Client: My target is the esterase YdiI from Weissella: MNTLEFFGITTELATANEVVLTMPITDKTKQPYGMVHGGVNAMLAETAASIGGNTVLGDAHRAAVGVDLEIHHLNAVSTGNLKAVAKPIHIGHRLQTWQVNIYETTTETHVAVSIVTLTSRTI

The starting design is a 67-residue minibinder: SLDISPEEMQEVFPQIEQIVEEYLGPEASDEELYNAYKSAVRRYIEYRQEGYTNEQFLEALRDYYEN

Backbone model:
Amino acid sequence: MNTLEFFGITTELATANEVVLTMPITDKTKQPYGMVHGGVNAMLAETAASIGGNTVLGDAHRAAVGVDLEIHHLNAVSTGNLKAVAKPIHIGHRLQTWQVNIYETTTETHVAVSIVTLTSRTI
Amino acid sequence: SLDISPEEMQEVFPQIEQIVEEYLGPEASDEELYNAYKSAVRRYIEYRQEGYTNEQFLEALRDYYEN
Repeated sequence: MNTLEFFGITTELATANEVVLTMPITDKTKQPYGMVHGGVNAMLAETAASIGGNTVLGDAHRAAVGVDLEIHHLNAVSTGNLKAVAKPIHIGHRLQTWQVNIYETTTETHVAVSIVTLTSRTI
Repeated sequence: SLDISPEEMQEVFPQIEQIVEEYLGPEASDEELYNAYKSAVRRYIEYRQEGYTNEQFLEALRDYYEN
């Protein structure tokens, strides 16, 4: 079982210009005090950016891999669904930068914002 | 909090890479580029959080490398 399957992550959109993921908030995503773990926000953000980065590459012999993630946790949530929206900031030859915003879908709460830096690697 | 639109970042990030590449020169390794770029991006975020504009950041970034 991979991470996407474990957390129930659904890809709603995956293009070179936008990636949208959704994920239910369940006990697997929460810290002991009942709020979504900040690490879950980070994992979701990197996943969205990586899908976008690989879509941009469009090359079975290269992969977009994360080299840095900055994340700002804005508001904690305890129920509902997370929605991550990733957009490309810069698509260079060796580097890509993506901004990912995470919302809770029921309340439209802005949960987090992240800047993800990817590099391409031969695989 | 980081309240910078993707469009605002798109306007400046190509110049960030250009300035970093100009500083490092054509002989820089990929690792040197990655490290310098990441540092510049972190500084950009810090500048914008402090209320500076994209243009003020770019001026500061060029000045940093000149001194």

Where does it sit?

Consultant: Its helices lie against the target's strands and an adjoining loop. Helix 1 meets target I89, H90 and T97, while helix 2 reaches from target R94 and L95 to the acidic D68 and E70. All structures and outcomes here are computed predictions, untested by experiment. Each mutant is built on the best design so far, the reference, and compared with it.

Client: Summarise what E17L with I45N means for binding.

Consultant: Greatly reduced binding is predicted. Binder E17 hydrogen-bonds to target H90, which a leucine side chain cannot do, and binder I45 rests against target E70. The mutant has no reliable placement, so neither edit can be singled out.

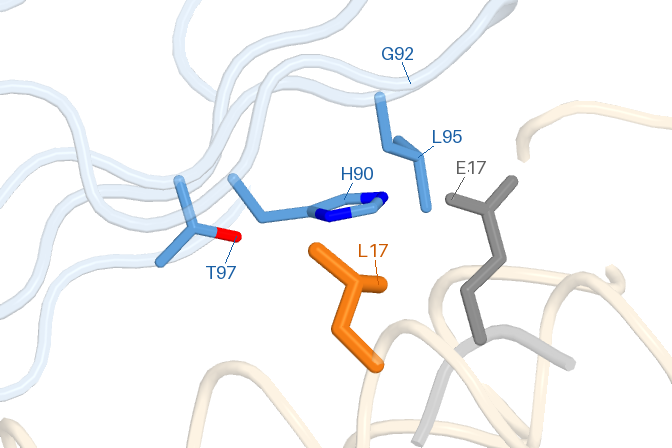
E17L is shown with the old side chain gray, the new one orange, and target H90, G92, L95 and T97 blue. Only one of the repeated predictions is pictured each time, with dashes for its possible hydrogen bonds; the description keeps to bonds found in a majority of the models.

Client: Do M9L and F13L make this a weaker binder?

Consultant: Yes, it is predicted to be much weaker. Binder M9 touches target I89 and I115, and binder F13 covers target I89, H90 and T97. Leucine keeps both positions hydrophobic, so shape may matter, but the new contacts are too uncertain to tell.

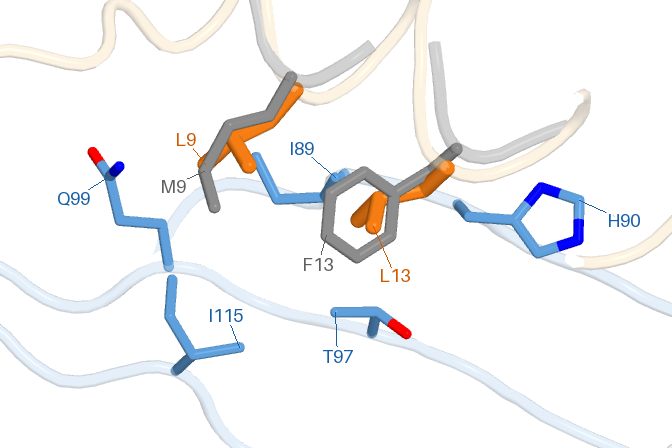
M9L and F13L are overlaid on the earlier pose, near target I89, H90, T97 and I115.

Client: Were the binder to carry F13M and L33R, how would it fare?

Consultant: Likely better, and this becomes the reference. The binder shifts: its M13 keeps target H90 and T97 but leaves I89, its I16 reaches target L95, and its Q10 hydrogen-bonds to the target's I89 backbone. Binder I4 loses its backbone bond to target Q99. Binder R33 gives up target L95 and sits beside the like-charged R94, hardly an obvious gain. The new seating may explain the improvement, though neither edit is isolated.

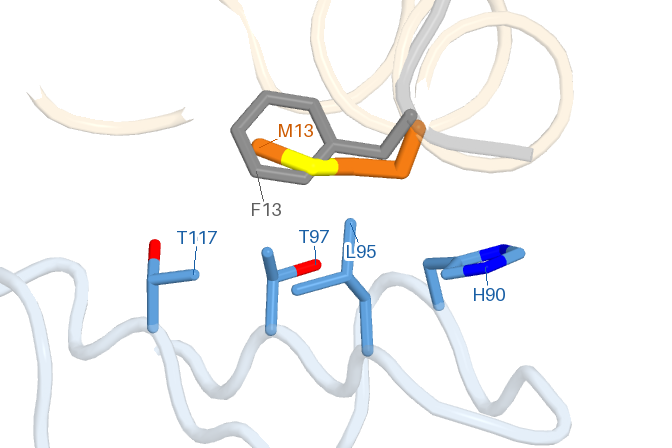
F13M is shown near target H90, L95, T97 and T117, with the old binder overlaid on the new pose.

Client: What is the binding consequence of Q10S with R33F?

Consultant: A large predicted loss. Serine may be too short to keep binder Q10's bond to the target's I89 backbone, while phenylalanine removes the like charge beside target R94. Without a dependable pose, their effects remain unclear.

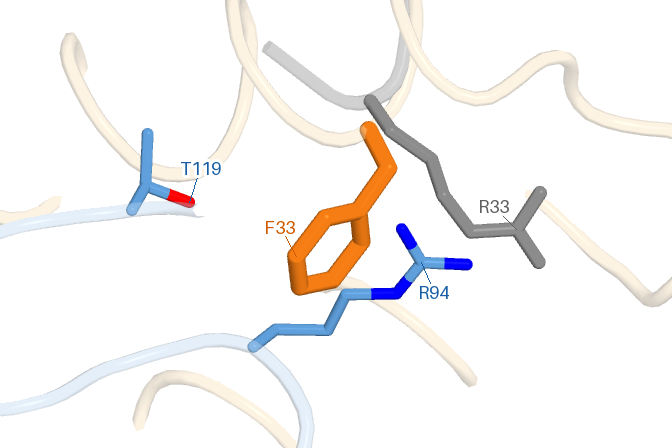
R33F is overlaid on the earlier pose, beside target R94 and T119.

Client: Does E21D weaken binding?

Consultant: Yes, sharply, in the prediction. Binder E21 only grazes target R94, and the shorter aspartate hydrogen-bonds to target H93 instead. Meanwhile binder Q10 loses its bond to the target's I89 backbone, and binder E17 and D30 lose packing against target R94 and T122, respectively. Those losses apparently outweigh the new bond.

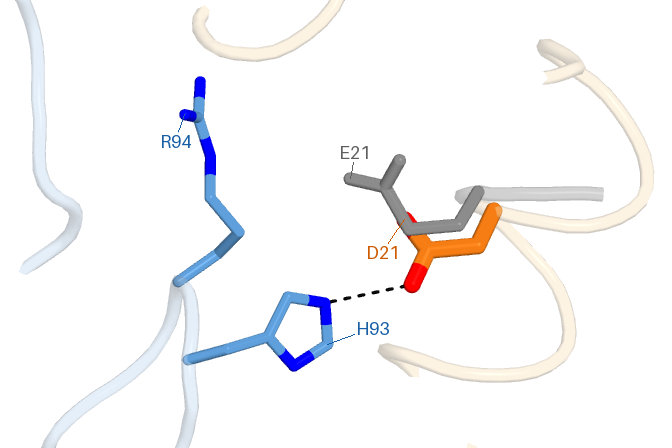
E21D is shown with target H93 and R94.

Client: How would a mutant with P6Q, Q10I and Y37F compare?

Consultant: Likely far worse than the reference. Binder P6 and Q10 both touch target I89, and binder Y37 lies against target R94 and L95. Isoleucine cannot reproduce glutamine's side-chain hydrogen bond, a possible cost, but no trustworthy pose supports that explanation.

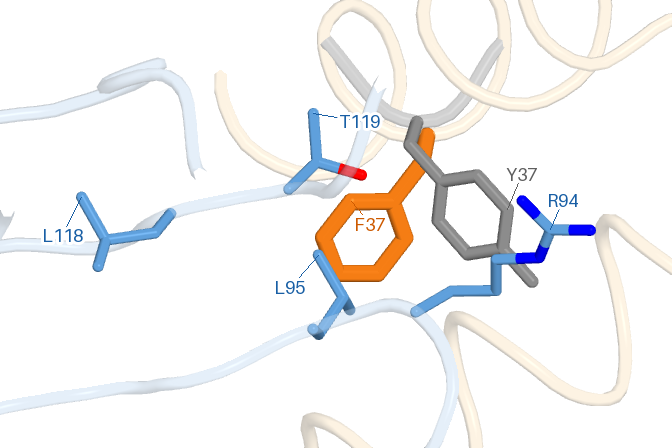
Y37F is overlaid on the earlier pose, near target R94, L95 and T119.

Client: Sum up the effect of I45T on binding.

Consultant: Enhanced binding is predicted, and the edit is kept. Binder I45 lay against target D68 and E70. Threonine still touches E70 and hydrogen-bonds to D68, so a hydroxyl seems to suit this acidic patch better than a hydrocarbon. Binder R48 also gains a salt bridge to target E70, while binder V41 and M9 pick up target D68 and I89, respectively.

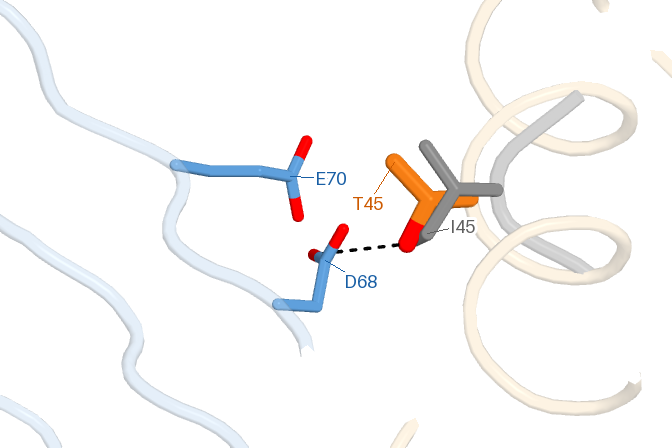
I45T is shown with target D68 and E70.

Client: Is the binder weaker with E21Q and Y37E?

Consultant: Yes, it is expected to be far weaker. In the current reference, binder E21 forms a salt bridge with target R94, which neutral glutamine cannot. Y37E replaces a ring lying on target R94 and L95 with a charge that probably suits leucine poorly. Either could hurt, and the mutant's placement is unresolved.

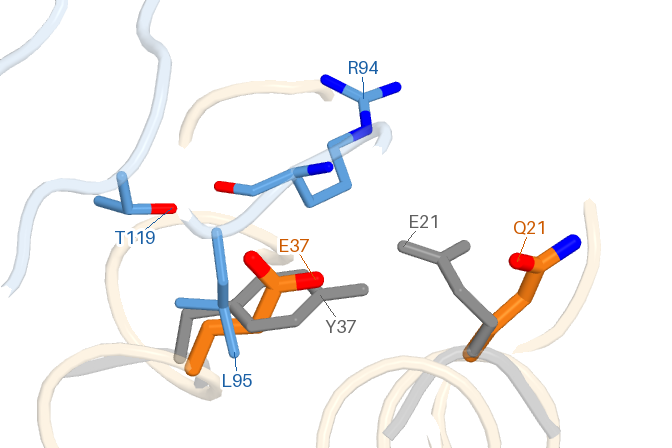
Y37E and E21Q are overlaid on the earlier pose, near target R94, L95 and T119.

Client: Suppose it carried Q10S, P14S and Y37F. How would it fare?

Consultant: Likely better, and all three edits join the reference. Binder S10 trades target I89 for H90, making backbone and side-chain hydrogen bonds, and binder E17 also gains a bond to that histidine. Binder S14 only brushes it, where proline packed against it. Binder F37 keeps target R94 and L95, suggesting the tyrosine hydroxyl is dispensable. Better bonding around target H90 may explain the gain. Q10S and Y37F both appeared in losing mutants, so a combination's failure need not condemn each member.

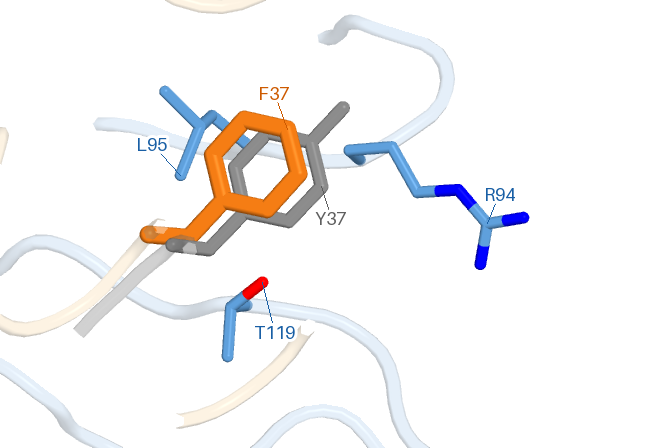
Y37F is shown with target R94, L95 and T119.

Client: Summarise the consequence of D30L, F37V and R48I.

Consultant: Much poorer predicted binding. Binder D30 pairs with target R121 and bonds to the T122 backbone, while binder R48 pairs with target E70. The edits remove both charges and shrink the side chain covering target R94 and L95. Each is a plausible cost, though the new arrangement is uncertain.

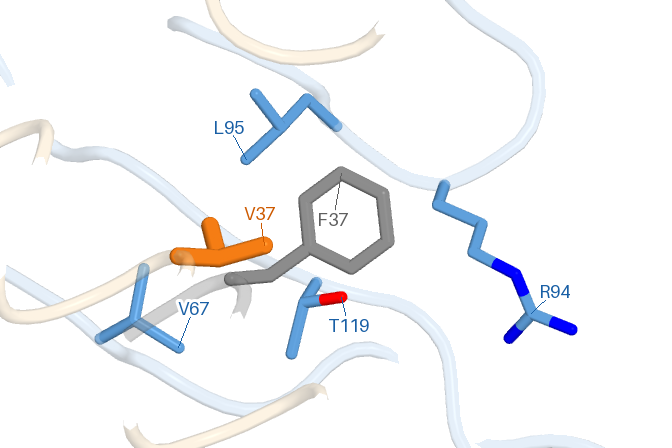
F37V is shown with target V67, R94, L95 and T119.

Client: Do M9Y, S10G and M13S make it a weaker binder?

Consultant: Yes, considerably weaker as modelled. Binder Y9 keeps target T97 and exchanges I89 for I115, and binder S13 stays on target H90 while bonding to T97. Binder G10, however, loses serine's bonds to target H90, and binder E17 loses its bond to the target's L95 backbone. Glycine may also loosen the helix.

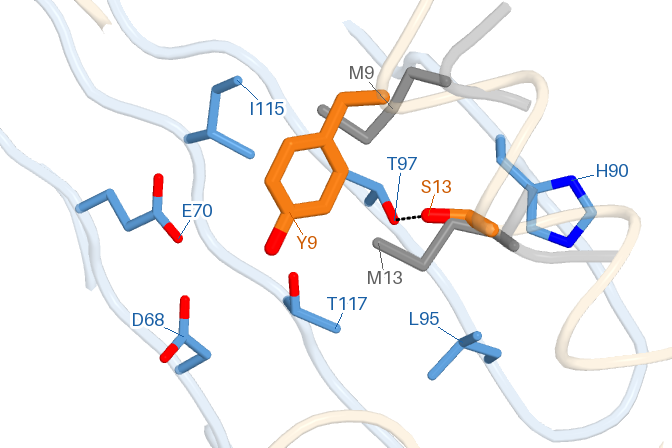
M9Y and M13S are shown with target residues including H90, T97 and I115.

Client: With E31K and R33Y, how would it stand against the reference?

Consultant: Likely far below it. Binder E31 forms a salt bridge with target R121, so lysine would presumably turn attraction into repulsion. R33Y removes a like charge beside target R94, but the mutant cannot be placed well enough to judge tyrosine's effect.

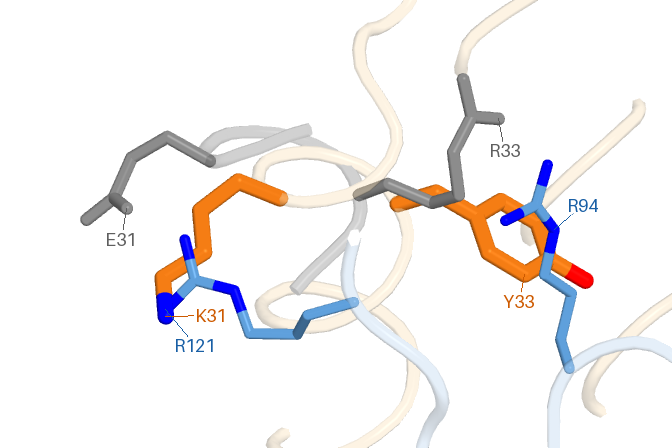
R33Y and E31K are overlaid on the earlier pose, beside target R94 and R121.

Client: What do P6A and E31R mean for binding?

Consultant: A steep predicted drop. The binder moves, and its R31 pairs with target E46 and contacts G66 and the D68 backbone, replacing glutamate's bridge to target R121. Binder A6 touches target D27, where proline skimmed I89. Both mutants with a positive residue at binder position 31 fare badly, suggesting a preference for an acid, although neither isolates it.

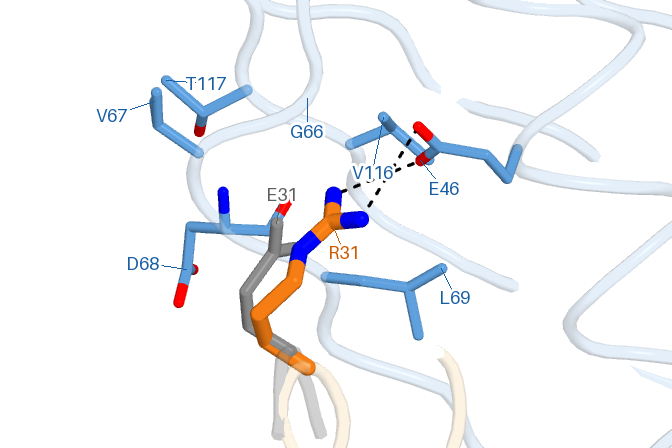
E31R is shown near target E46, G66 and D68, with the old binder overlaid on the new pose.

Client: Does R42K weaken the binder?

Consultant: No, predicted binding is about unchanged, and the reference stays. Binder R42 bonds to the target's V67 backbone and rests on D68, whereas lysine hardly reaches either. Those contacts seem to contribute little.

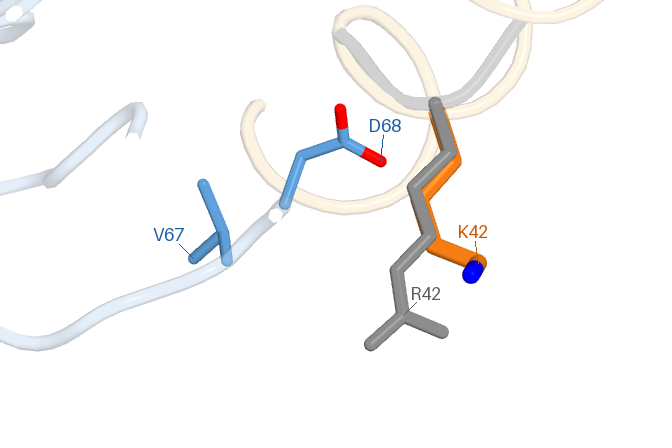
R42K is shown with target V67 and D68.

Client: Were it to carry D30G, how would it do?

Consultant: Likely far worse. Glycine gives up binder D30's salt bridge to target R121 and its bond to the T122 backbone, merely brushing target H61. The pose changes, and even binder S10 loses its backbone bond to target H90. This single edit suggests the aspartate holds the binder in position, though glycine's flexibility could contribute.

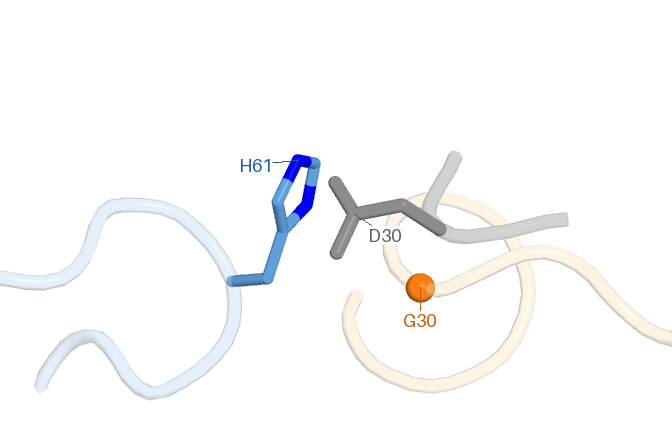
D30G is shown near target H61, with the old binder overlaid on the new pose.

Client: Give me the binding consequence of M13N.

Consultant: Strongly reduced binding is expected. Binder M13 rests on target H90, while asparagine touches target L95 and hydrogen-bonds to T97 and T117. But binder M9 loses target I89 and T97, and binder S10 loses its backbone bond to target H90. The new polar contacts seem a poor trade for what the neighbours surrender.

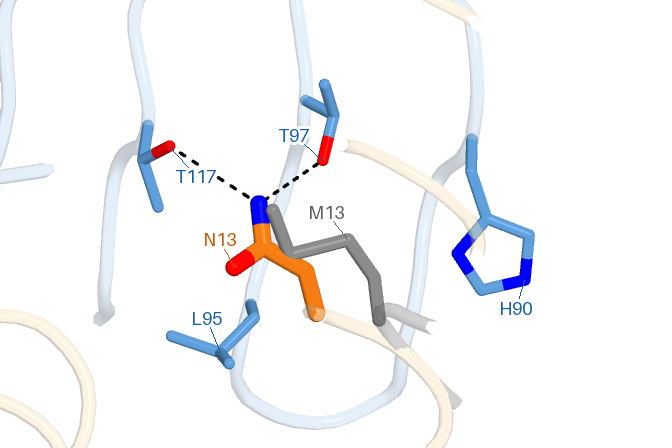
M13N is shown with target H90, L95, T97 and T117.

Client: Do S1D, L2S and M9F make binding weaker?

Consultant: No, it is predicted to be about the same, so the reference stands. Binder D1 and S2 make no lasting contact, giving up leucine's hold on target H72, V113 and I115. Binder F9 keeps target I89 and T97 and adds I115, which may compensate.

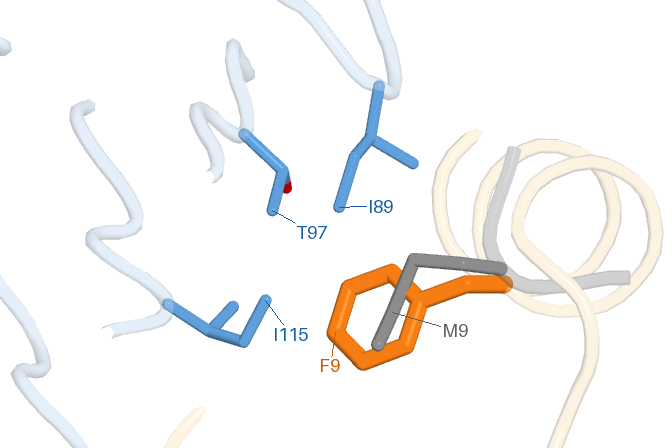
M9F is shown with target I89, T97 and I115.

Client: Which design comes out best overall?

Consultant: The one carrying Q10S, F13M, P14S, L33R, Y37F and I45T, predicted to be far better than the start, with a confidently modelled interface: SLDISPEEMSEVMSQIEQIVEEYLGPEASDEERYNAFKSAVRRYTEYRQEGYTNEQFLEALRDYYEN

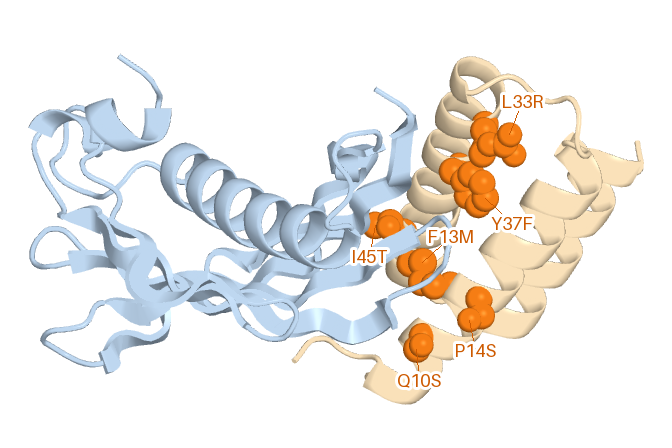
The final complex has the target pale blue and the binder pale orange, with side chains that differ from the start as orange spheres.

Client: What does this target want from a binder?

Consultant: The predictions favor a hydrophobic centre bordered by matched polar groups. Binder I16, F37 and V41 gather around target L95, and binder Y34 covers target V65, V67 and T119. Methionine suits binder positions 9 and 13, near target I89 and H90, with phenylalanine apparently tolerated at 9. Binder S10 and E17 supply hydrogen bonds to target H90.

At the edges, they favor acids at binder positions 30 and 31 facing target R121, and glutamate at 21 facing target R94. The target's D68 and E70 are best met by binder T45's hydroxyl and R48's positive charge. Binder position 42 accepts arginine or lysine.

Single edits argue against glycine at binder position 30, aspartate at 21 and asparagine at 13. Combined edits caution, less directly, against a positive charge at 31, glycine at 10 and losing the ring at 37. Also avoid adding a hydrogen bond at the expense of the surrounding contacts, a trade the predictions repeatedly disfavor.